Q: The target is a nuclear transport factor 2 family protein from Streptomyces, and the binder is a nanobody.

Target sequence: MTDFSIVDGIAEIHTPELYQTWMDRPDYIDAVAASADPDVAATKRIMIEFVAELARMIRDAAVDERIRDIMERYVTEEFVQHDPSAPGNGREQLIEFLRHAPLDGGPPPAVVNVMAEGELASVMTRQPTPDPLIPGSTYDWYSLAVFRLGNGRLSEHWGPLKKPAA

Starting nanobody: EVQLVESGGGLVQPGGSLRLSCAASGFTFSDNGLSWVRQAPGKGLEWIGRIFKSGSTKYNPSLKSLVTISRDNSKNTLYLQMNSLRAEDTATYYCARFEFSPLFYAYWGQGTTVTVSS

Here is the predicted structure of the unmutated complex.
């Protein structure tokens, strides 16, 4: 029995333990990053490895210690940010924005799909989340983001947020 | 919809104290950590501190002796107590909620302005 499977391009996680360990599983990462096109596979791998580094950092409650190293390895200095909740462009601004996030330990969302075309990649995550309407149960919460990769590093980000109402 | 609304700002004399509030709605408050951030006129953002869902806190070392962050989960409210205020503490103060997936997002309020002046 496997603890995950790929169903129509989406990873299905069959055990609660894998939500805590997927970022340390080469077999999981290989399966999600797979593509018949080697350029697409290479882009998908960079994306899931970056998110896995962030997930490991959060699980280990090590944001203050690791965020700079991770961002310097994966993100270009002149990073362009389209998320209106962030303070602006630049890797340094992204590092400072994220360093102060109060992200407790625990299982971060799992990457369940990555797609890539040219320089663009999209990432989908899934997180079992307490159901606010049915006590004691969970529902699957999905989130998405799009990134541009330049020379194997992230140079641009689009997310789904809008500015809060004035 | 996630909302964060800061209040309690105003004019205060040097040496004075002030408590700011952040009323939260649209998410499960007790399951989330939150942060306080400020921006002085013409300056960039300066992080004040953060409180985790466990109730533990971490502060900007340069402000640690001046501030205390607390939360009341029964009222969905985050607090910032500030003491011994000086002119350089004049700023707009914001509360923020962060979310990881797959890159970090923040929800933040419109801010409340504190002016420290004699």
């Amino acid at each position: 029995m496997t603890d995950f499977s790929i169903v129509d391009g989406i990873a299905e996680i069959h055990t609660p333990e894998l939500y805590q360990t997927w970022m340390d599983r080469p077999d999981y990462i290989d399966a999600v990053a797979a593509s018949a096109d080697p350029d697409v596979a290479a882009t998908k791998r960079i994306m899931i490895e970056f998110v896995a580094e962030l997930a490991r950092m959060i699980r280990d409650a090590a944001v203050d210690e690791r965020i700079r190293d991770i961002m310097e390895r994966y993100v270009t200095e002149e990073f362009v940010q389209h998320d209106p909740s962030a303070p602006g462009n630049g890797r340094e601004q992204l590092i400072e924005f994220l360093r102060h996030a109060p992200l407790d330990g625990g299982p971060p969302p799992a990457v369940v799909n990555v797609m890539a075309e040219g320089e663009l990649a999209s990432v989908m995550t899934r997180q079992p989340t307490p159901d606010p309407l049915i006590p004691g149960s969970t529902y699957d919460w999905y989130s998405l983001a799009v990134f541009r990769l330049g020379n194997g590093r992230l140079s641009e980000h689009w997310g789904p947020l809008k500015k809060p109402a004035a | 919809e996630v909302q964060l609304v800061e209040s309690g700002g105003g004019l205060v004399q040097p040496g004075g104290s002030l408590r700011l509030s952040c009323a939260a709605s649209g998410f499960t408050f007790s399951d989330n950590g939150l942060s306080w951030v400020r921006q002085a006129p013409g300056k960039g953002l300066e992080w004040i501190g953060r409180i985790f869902k466990s109730g533990s806190t971490k502060y900007n070392p340069s402000l640690k002796s001046l501030v205390t962050i607390s939360r009341d989960n029964s009222k969905n409210t985050l607090y910032l107590q500030m003491n011994s205020l000086r002119a350089e503490d004049t700023a707009t103060y914001y509360c923020a909620r962060f979310e990881f997936s797959p890159l970090f997002y923040a929800y933040w309020g419109q801010g409340t302005t504190v002016t420290v002046s004699s």

How does this design sit on the target?

A: Every structure and binding outcome here is computed, and none is measured. Numbering runs sequentially along each chain, not by an antibody scheme.

The binder's CDR3 loop supplies much of the interface. Its Pro102 lies against the target's strands, its Leu103 meets target Phe50, Phe147 and His157, and its Phe100 and Phe104 rest on the helix bearing target Leu54 and Ile58. CDR2 sits beside the target loop around His100 to Asp104. This design is the first baseline.

Q: Evaluate F52V with F100D: better binder, worse binder, or equivalent?

A: A worse binder, by prediction. In CDR2, Val52 keeps the old contacts with target Pro102 and Asp104. Binder Phe100, however, covers target Leu54, Ile58, Pro108 and Pro109, whereas aspartate only grazes the target. The pose shifts, and binder Arg50 loses its salt bridge to target Asp64. A carboxylate probably suits that greasy patch poorly, though the two mutations are not separated.

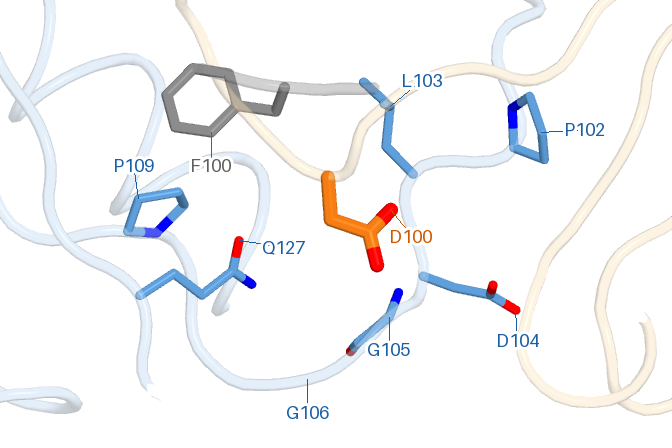
F100D near target Pro102, Asp104 and Pro109, with the old side chain gray, the new one orange and target residues blue. Only one of the repeated predictions is pictured each time, with dashes for its possible hydrogen bonds; the discussion ignores those that don't recur across predictions.

Q: Say whether S101D with A106W hurts or helps binding.

A: It hurts predicted binding. Both sites are in CDR3. Asp101, like the serine, hydrogen-bonds to target Thr125 and Ser143. Trp106 keeps the backbone bond to target Ser85 and the contact with Phe97, and adds Ala101. But binder Phe98 loses target Phe97 and Pro102. The bulky indole may displace a neighbour, or the new charge may be costly to bury.

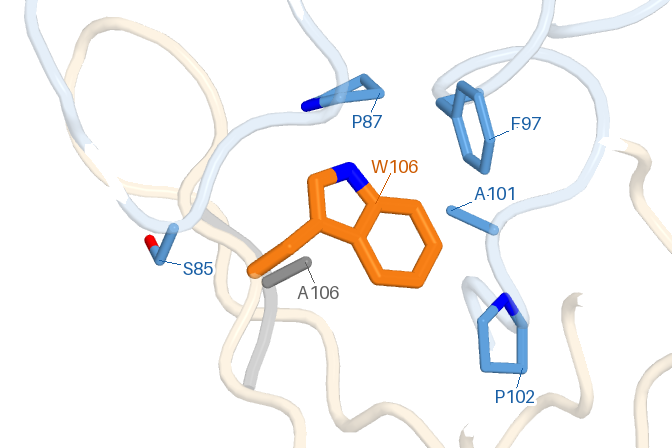
A106W beside target Ser85, Phe97 and Ala101.

Q: After S101D with L103E, does the nanobody bind more or less avidly?

A: Far less avidly, the prediction suggests. The mutant cannot be placed reliably, so its contacts are unknown. Binder Leu103 normally sits among target Phe50, Phe147 and His157, and bringing two acids into or near that aromatic pocket plausibly strips them of water with little in return.

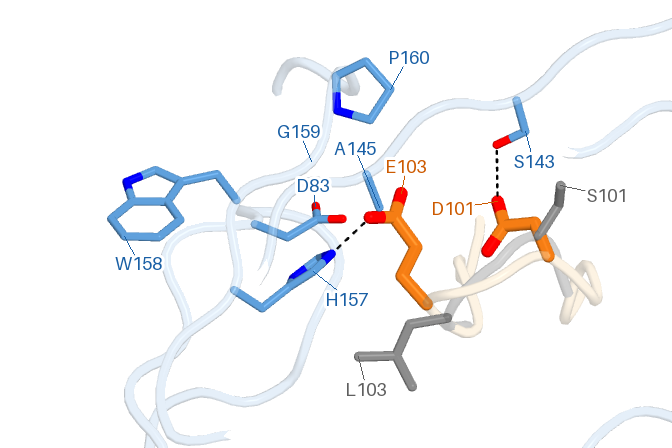
L103E and S101D with target Asp83, Ser143 and His157.

Q: In your view, does I51V with E99R push affinity up or down?

A: Neither direction, as modelled, so the baseline stays. CDR2 position 51 only brushes target Pro102 with either side chain. In CDR3, Arg99 lies against target Trp141 as the glutamate does, and adds a hydrogen bond to Gln127. A charge reversal with so little effect suggests that charge matters little here.

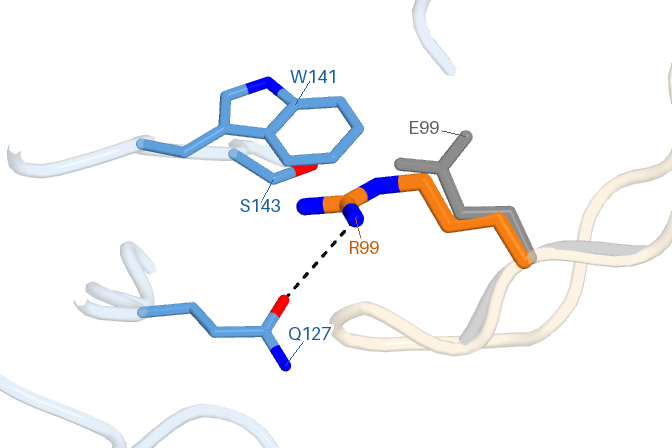
E99R with target Gln127, Trp141 and Ser143.

Q: Compared with the baseline, does S35D with Y105F improve binding?

A: No, predicted binding declines. In the baseline, CDR1 Ser35 hydrogen-bonds to the backbone of target His100, and CDR3 Tyr105 to that of target Leu144. The mutations remove both hydroxyls, which may explain the decline, but the mutant's placement is too uncertain to tell.

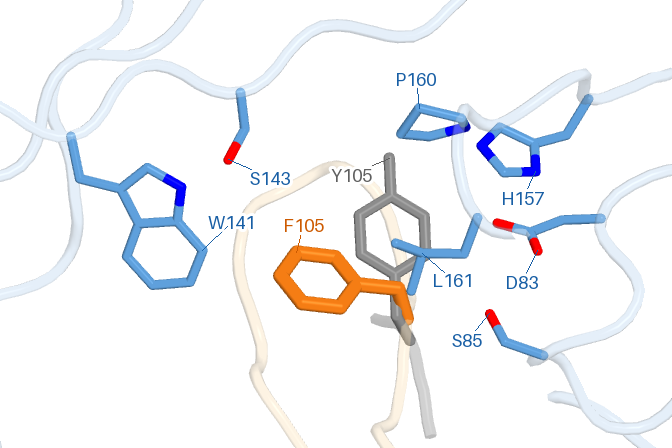
Y105F among target His157, Pro160 and Leu161.

Q: Assess whether S101G damages binding.

A: It doesn't; predicted binding improves, and this mutant becomes the baseline. Glycine gives up the serine's hydrogen bonds to target Thr125 and Ser143, and binder Phe104 loses target Ile58. Next to the glycine, though, binder Pro102 gains target Ser143 and Phe147. A smaller, more flexible residue may let the loop settle against the strands.

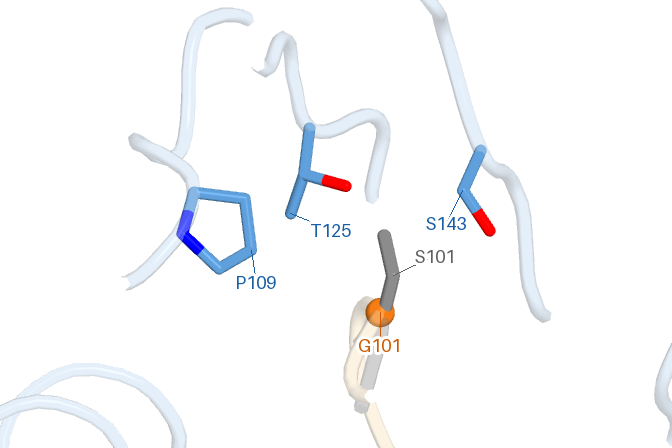
S101G near target Pro109, Thr125 and Ser143.

Q: Evaluate F98N with Y107R: better, worse, or equivalent?

A: A much worse binder, by prediction. In the baseline's CDR3, Phe98 nestles against target Phe97, Ala101, Pro102 and Leu103, while Tyr107 covers target Leu161. The mutant has no dependable pose. Polar replacements probably match these nonpolar surfaces badly, but the blame cannot be divided.

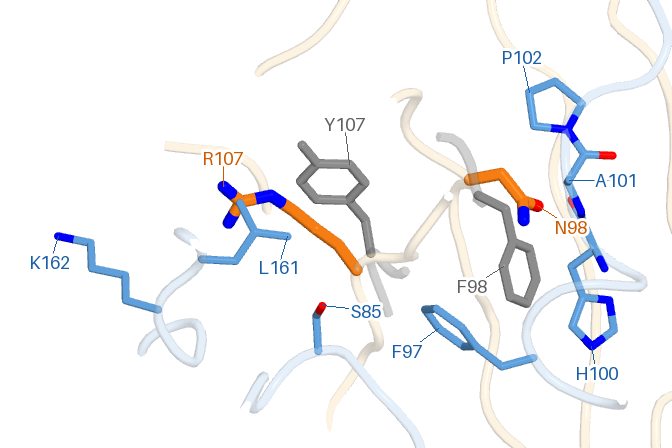
F98N and Y107R with target Phe97, Ala101, Pro102 and Leu161.

Q: Say whether F98Y alone hurts or helps.

A: Neither, as computed, so phenylalanine stays. Tyrosine keeps most of the ring's contacts and hydrogen-bonds to the backbone of target Phe97. Binder Phe104 gains target Met57 and Ile58, while binder Ser35 and Tyr105 lose their hydrogen bonds. The gains and losses seem to cancel, and either ring appears acceptable.

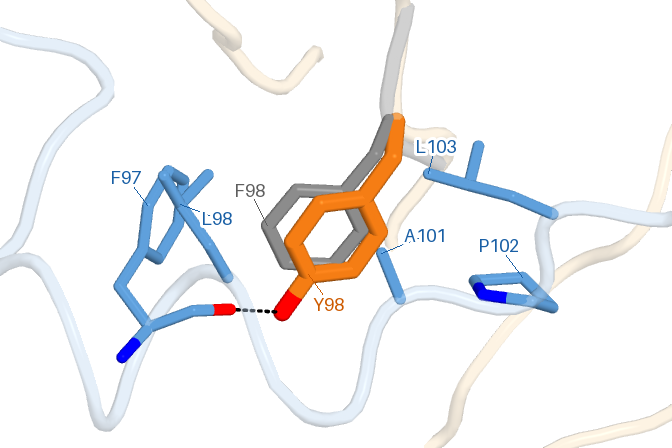
F98Y beside target Phe97, Ala101 and Pro102.

Q: After F52L with L103F, is binding more or less avid?

A: More avid, the prediction suggests, and both mutations join the baseline. Binder Leu52 keeps the contacts with target Pro102 and Asp104. Binder Phe103 retains target Phe50, Phe147 and His157 and also reaches Leu54, Met71, Phe79 and Leu94. The gain comes despite lost polar contacts, including binder Arg50's salt bridge. Fuller occupation of the hydrophobic pocket is a plausible reason, although this pair does not isolate it.

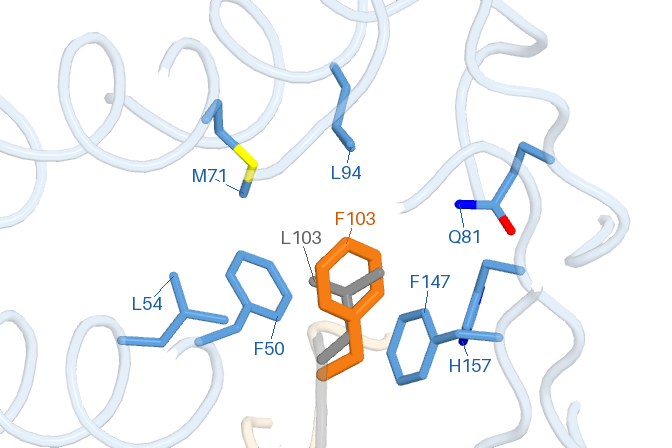
L103F among target Phe50, Leu54, Met71, Leu94 and Phe147.

Q: Does P102D with F103L push affinity up or down?

A: Far down, as modelled. Binder Pro102 touches target Val51, Val123, Thr125 and Ser143 through Ala145. Aspartate leaves that seat for target Pro160 and ends up near Asp83, a like charge. Binder Leu103 manages only target Val51 and Phe147. Repulsion and an emptier pocket could both contribute.

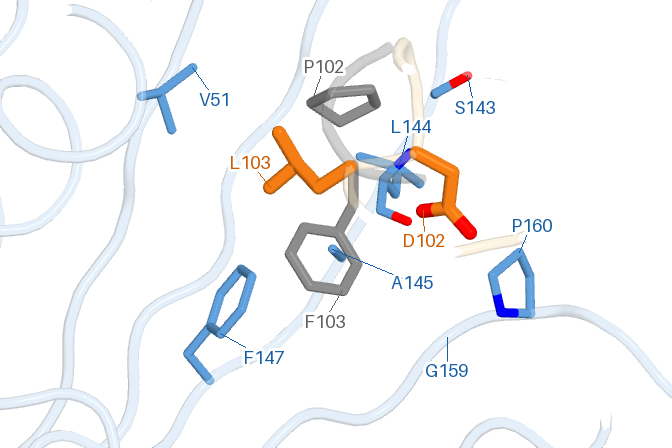
P102D and F103L near target Val51, Phe147 and Pro160, with the old binder laid onto the new pose.

Q: Against the baseline, does F98Q with P102L improve binding?

A: No, computed binding declines. Binder Gln98 keeps target Phe97, Ala101 and Pro102 but loses Leu98 and Leu103. Binder Leu102 retains only target Ser143, and the adjacent Phe103 slips from target Met71 and His157. Leucine is nonpolar too, so proline's compact, rigid shape may be what counts, though the glutamine clouds that reading.

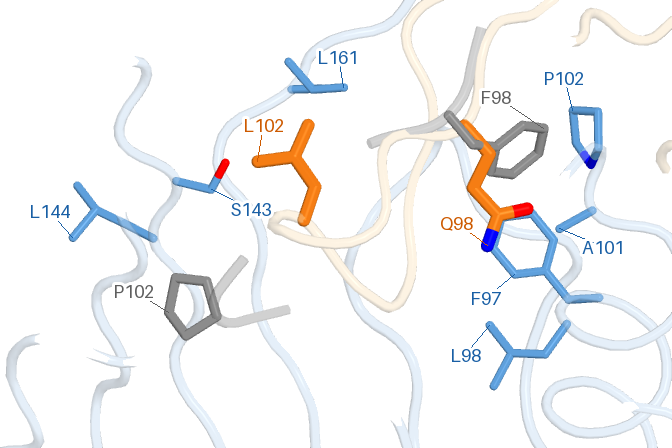
P102L and F98Q near target Phe97, Ala101 and Ser143, with the old binder overlaid on the new pose.

Q: Assess whether F103V damages binding.

A: It does; predicted binding suffers. Valine still meets target Phe50, Phe147 and His157 but falls short of Leu54, Met71, Phe79 and Leu94. Binder Gly101 also loses its backbone bond to target Ser143. As a single mutation, this supports the idea that the pocket rewards a large hydrophobic side chain.

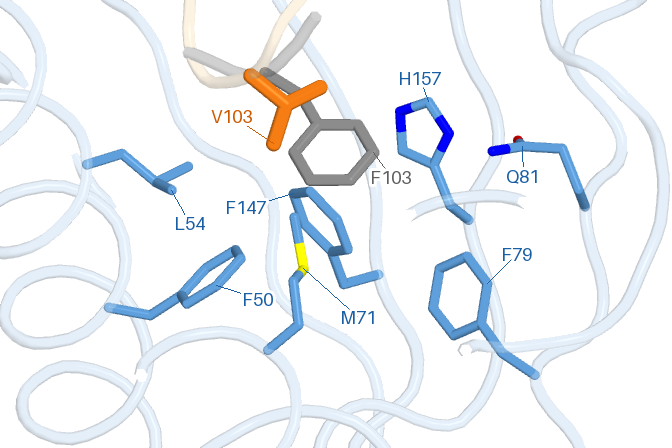
F103V among target Phe50, Met71, Phe79, Phe147 and His157.

Q: Evaluate F98V with P102F: better, worse, or equivalent?

A: Much worse, by prediction. Binder Val98 reaches only target Ala101 and Pro102. Binder Phe102 touches target Ser143 and Pro160, abandoning most of the proline's seat, and binder Phe104 loses target Ile58 and Ile67. One replacement may be too small and the other too bulky.

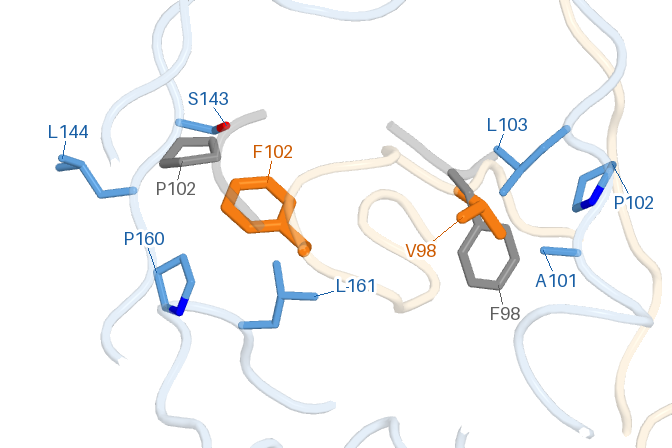
P102F and F98V near target Ala101, Ser143 and Pro160, with the old binder superimposed on the new pose.

Q: Say whether P102K with Y107W hurts or helps.

A: It hurts predicted binding badly. Binder Lys102 trades the proline's contacts for target Trp141, and binder Trp107 loses the tyrosine's hold on target Leu161 without finding a lasting partner. Binder Phe103 moves from target Phe50 and Leu54 toward Val51, Val123 and Thr125. A long, charged residue probably cannot take the proline's place, though the tryptophan may share the blame.

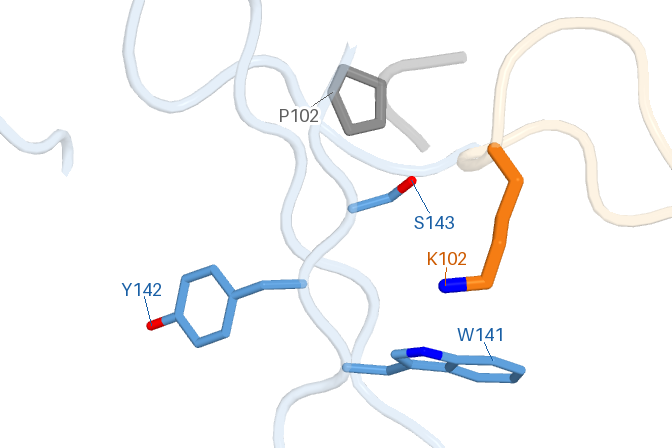
P102K near target Trp141, Tyr142 and Ser143, with the old binder laid onto the new pose.

Q: After N32Y with E99S, does the nanobody bind more or less avidly?

A: More avidly, as modelled, and both mutations enter the baseline. In CDR1, Asn32 has no consistent partner, whereas tyrosine lies on target Gly105 and Gly106, where the absence of side chains can let a ring approach the backbone. Binder Ser99 gives up the contact with target Trp141, and binder Phe104 gains target Met71. The new ring contact may drive the gain, but the serine could contribute too.

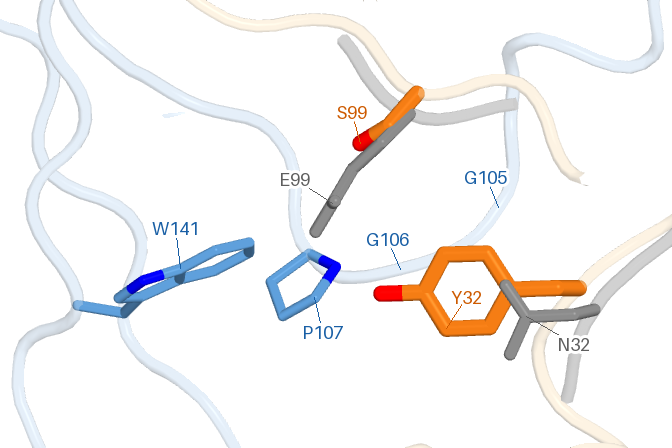
N32Y and E99S with target Gly105, Gly106 and Trp141.

Q: Does F98L with F104N push affinity up or down?

A: Sharply down, by prediction. In the baseline, binder Phe104 touches target Leu54 and Met71, and it shares target Leu98 and Leu103 with binder Phe98. The mutant's position is too uncertain to read contacts from. Removing both rings, one for a small polar amide, probably dismantles this hydrophobic cluster.

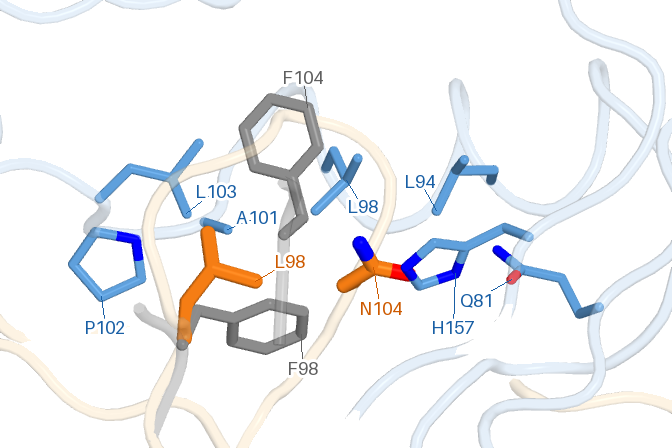
F104N and F98L near target Leu94, Leu98 and Leu103, with the mutant laid onto the earlier design's pose.

Q: Which design comes out best overall?

A: The one carrying N32Y, F52L, E99S, S101G and L103F. It is predicted to bind far better than the start, with moderate confidence in the modelled interface.

Final nanobody: EVQLVESGGGLVQPGGSLRLSCAASGFTFSDYGLSWVRQAPGKGLEWIGRILKSGSTKYNPSLKSLVTISRDNSKNTLYLQMNSLRAEDTATYYCARFSFGPFFYAYWGQGTTVTVSS

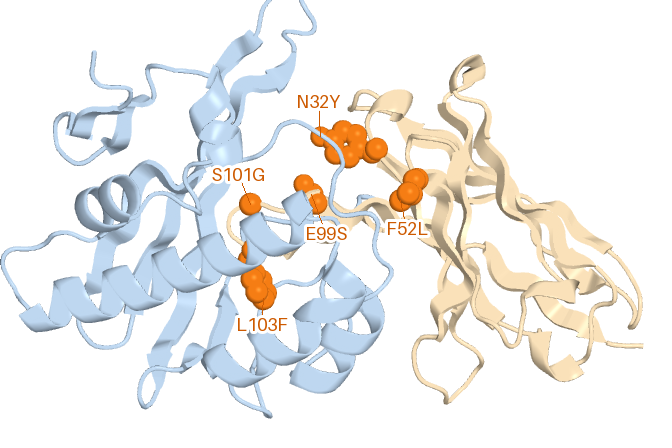
The whole final complex, with the target pale blue, the binder pale orange and side chains that differ from the start as orange spheres.

Q: What does this target want from a binder?

A: The predictions favor a hydrophobic CDR3 of the right shape. Binder Phe103 fills the pocket lined by target Phe50, Met71, Phe79, Leu94 and Phe147. Beside it, the binder does best with compact Pro102 against the strands and tiny Gly101. Rings at binder positions 98, 100 and 104 cover the target's helices and adjoining loop, with phenylalanine or tyrosine serving at 98. Binder Tyr105 bonds to the backbone of target Leu144, binder Tyr107 covers target Leu161, and binder Tyr32 may add grip on the target's glycines. Binder position 99 seems tolerant.

The predictions disfavor shrinking binder Phe103, replacing Pro102, putting charges at positions 100 to 103, and trading the CDR3 rings for small or polar side chains. Much of that evidence comes from paired mutations, so it is firmer for the loop as a whole than for each position. Overall, the favored designs gain nonpolar contact, even at the cost of some hydrogen bonds and salt bridges.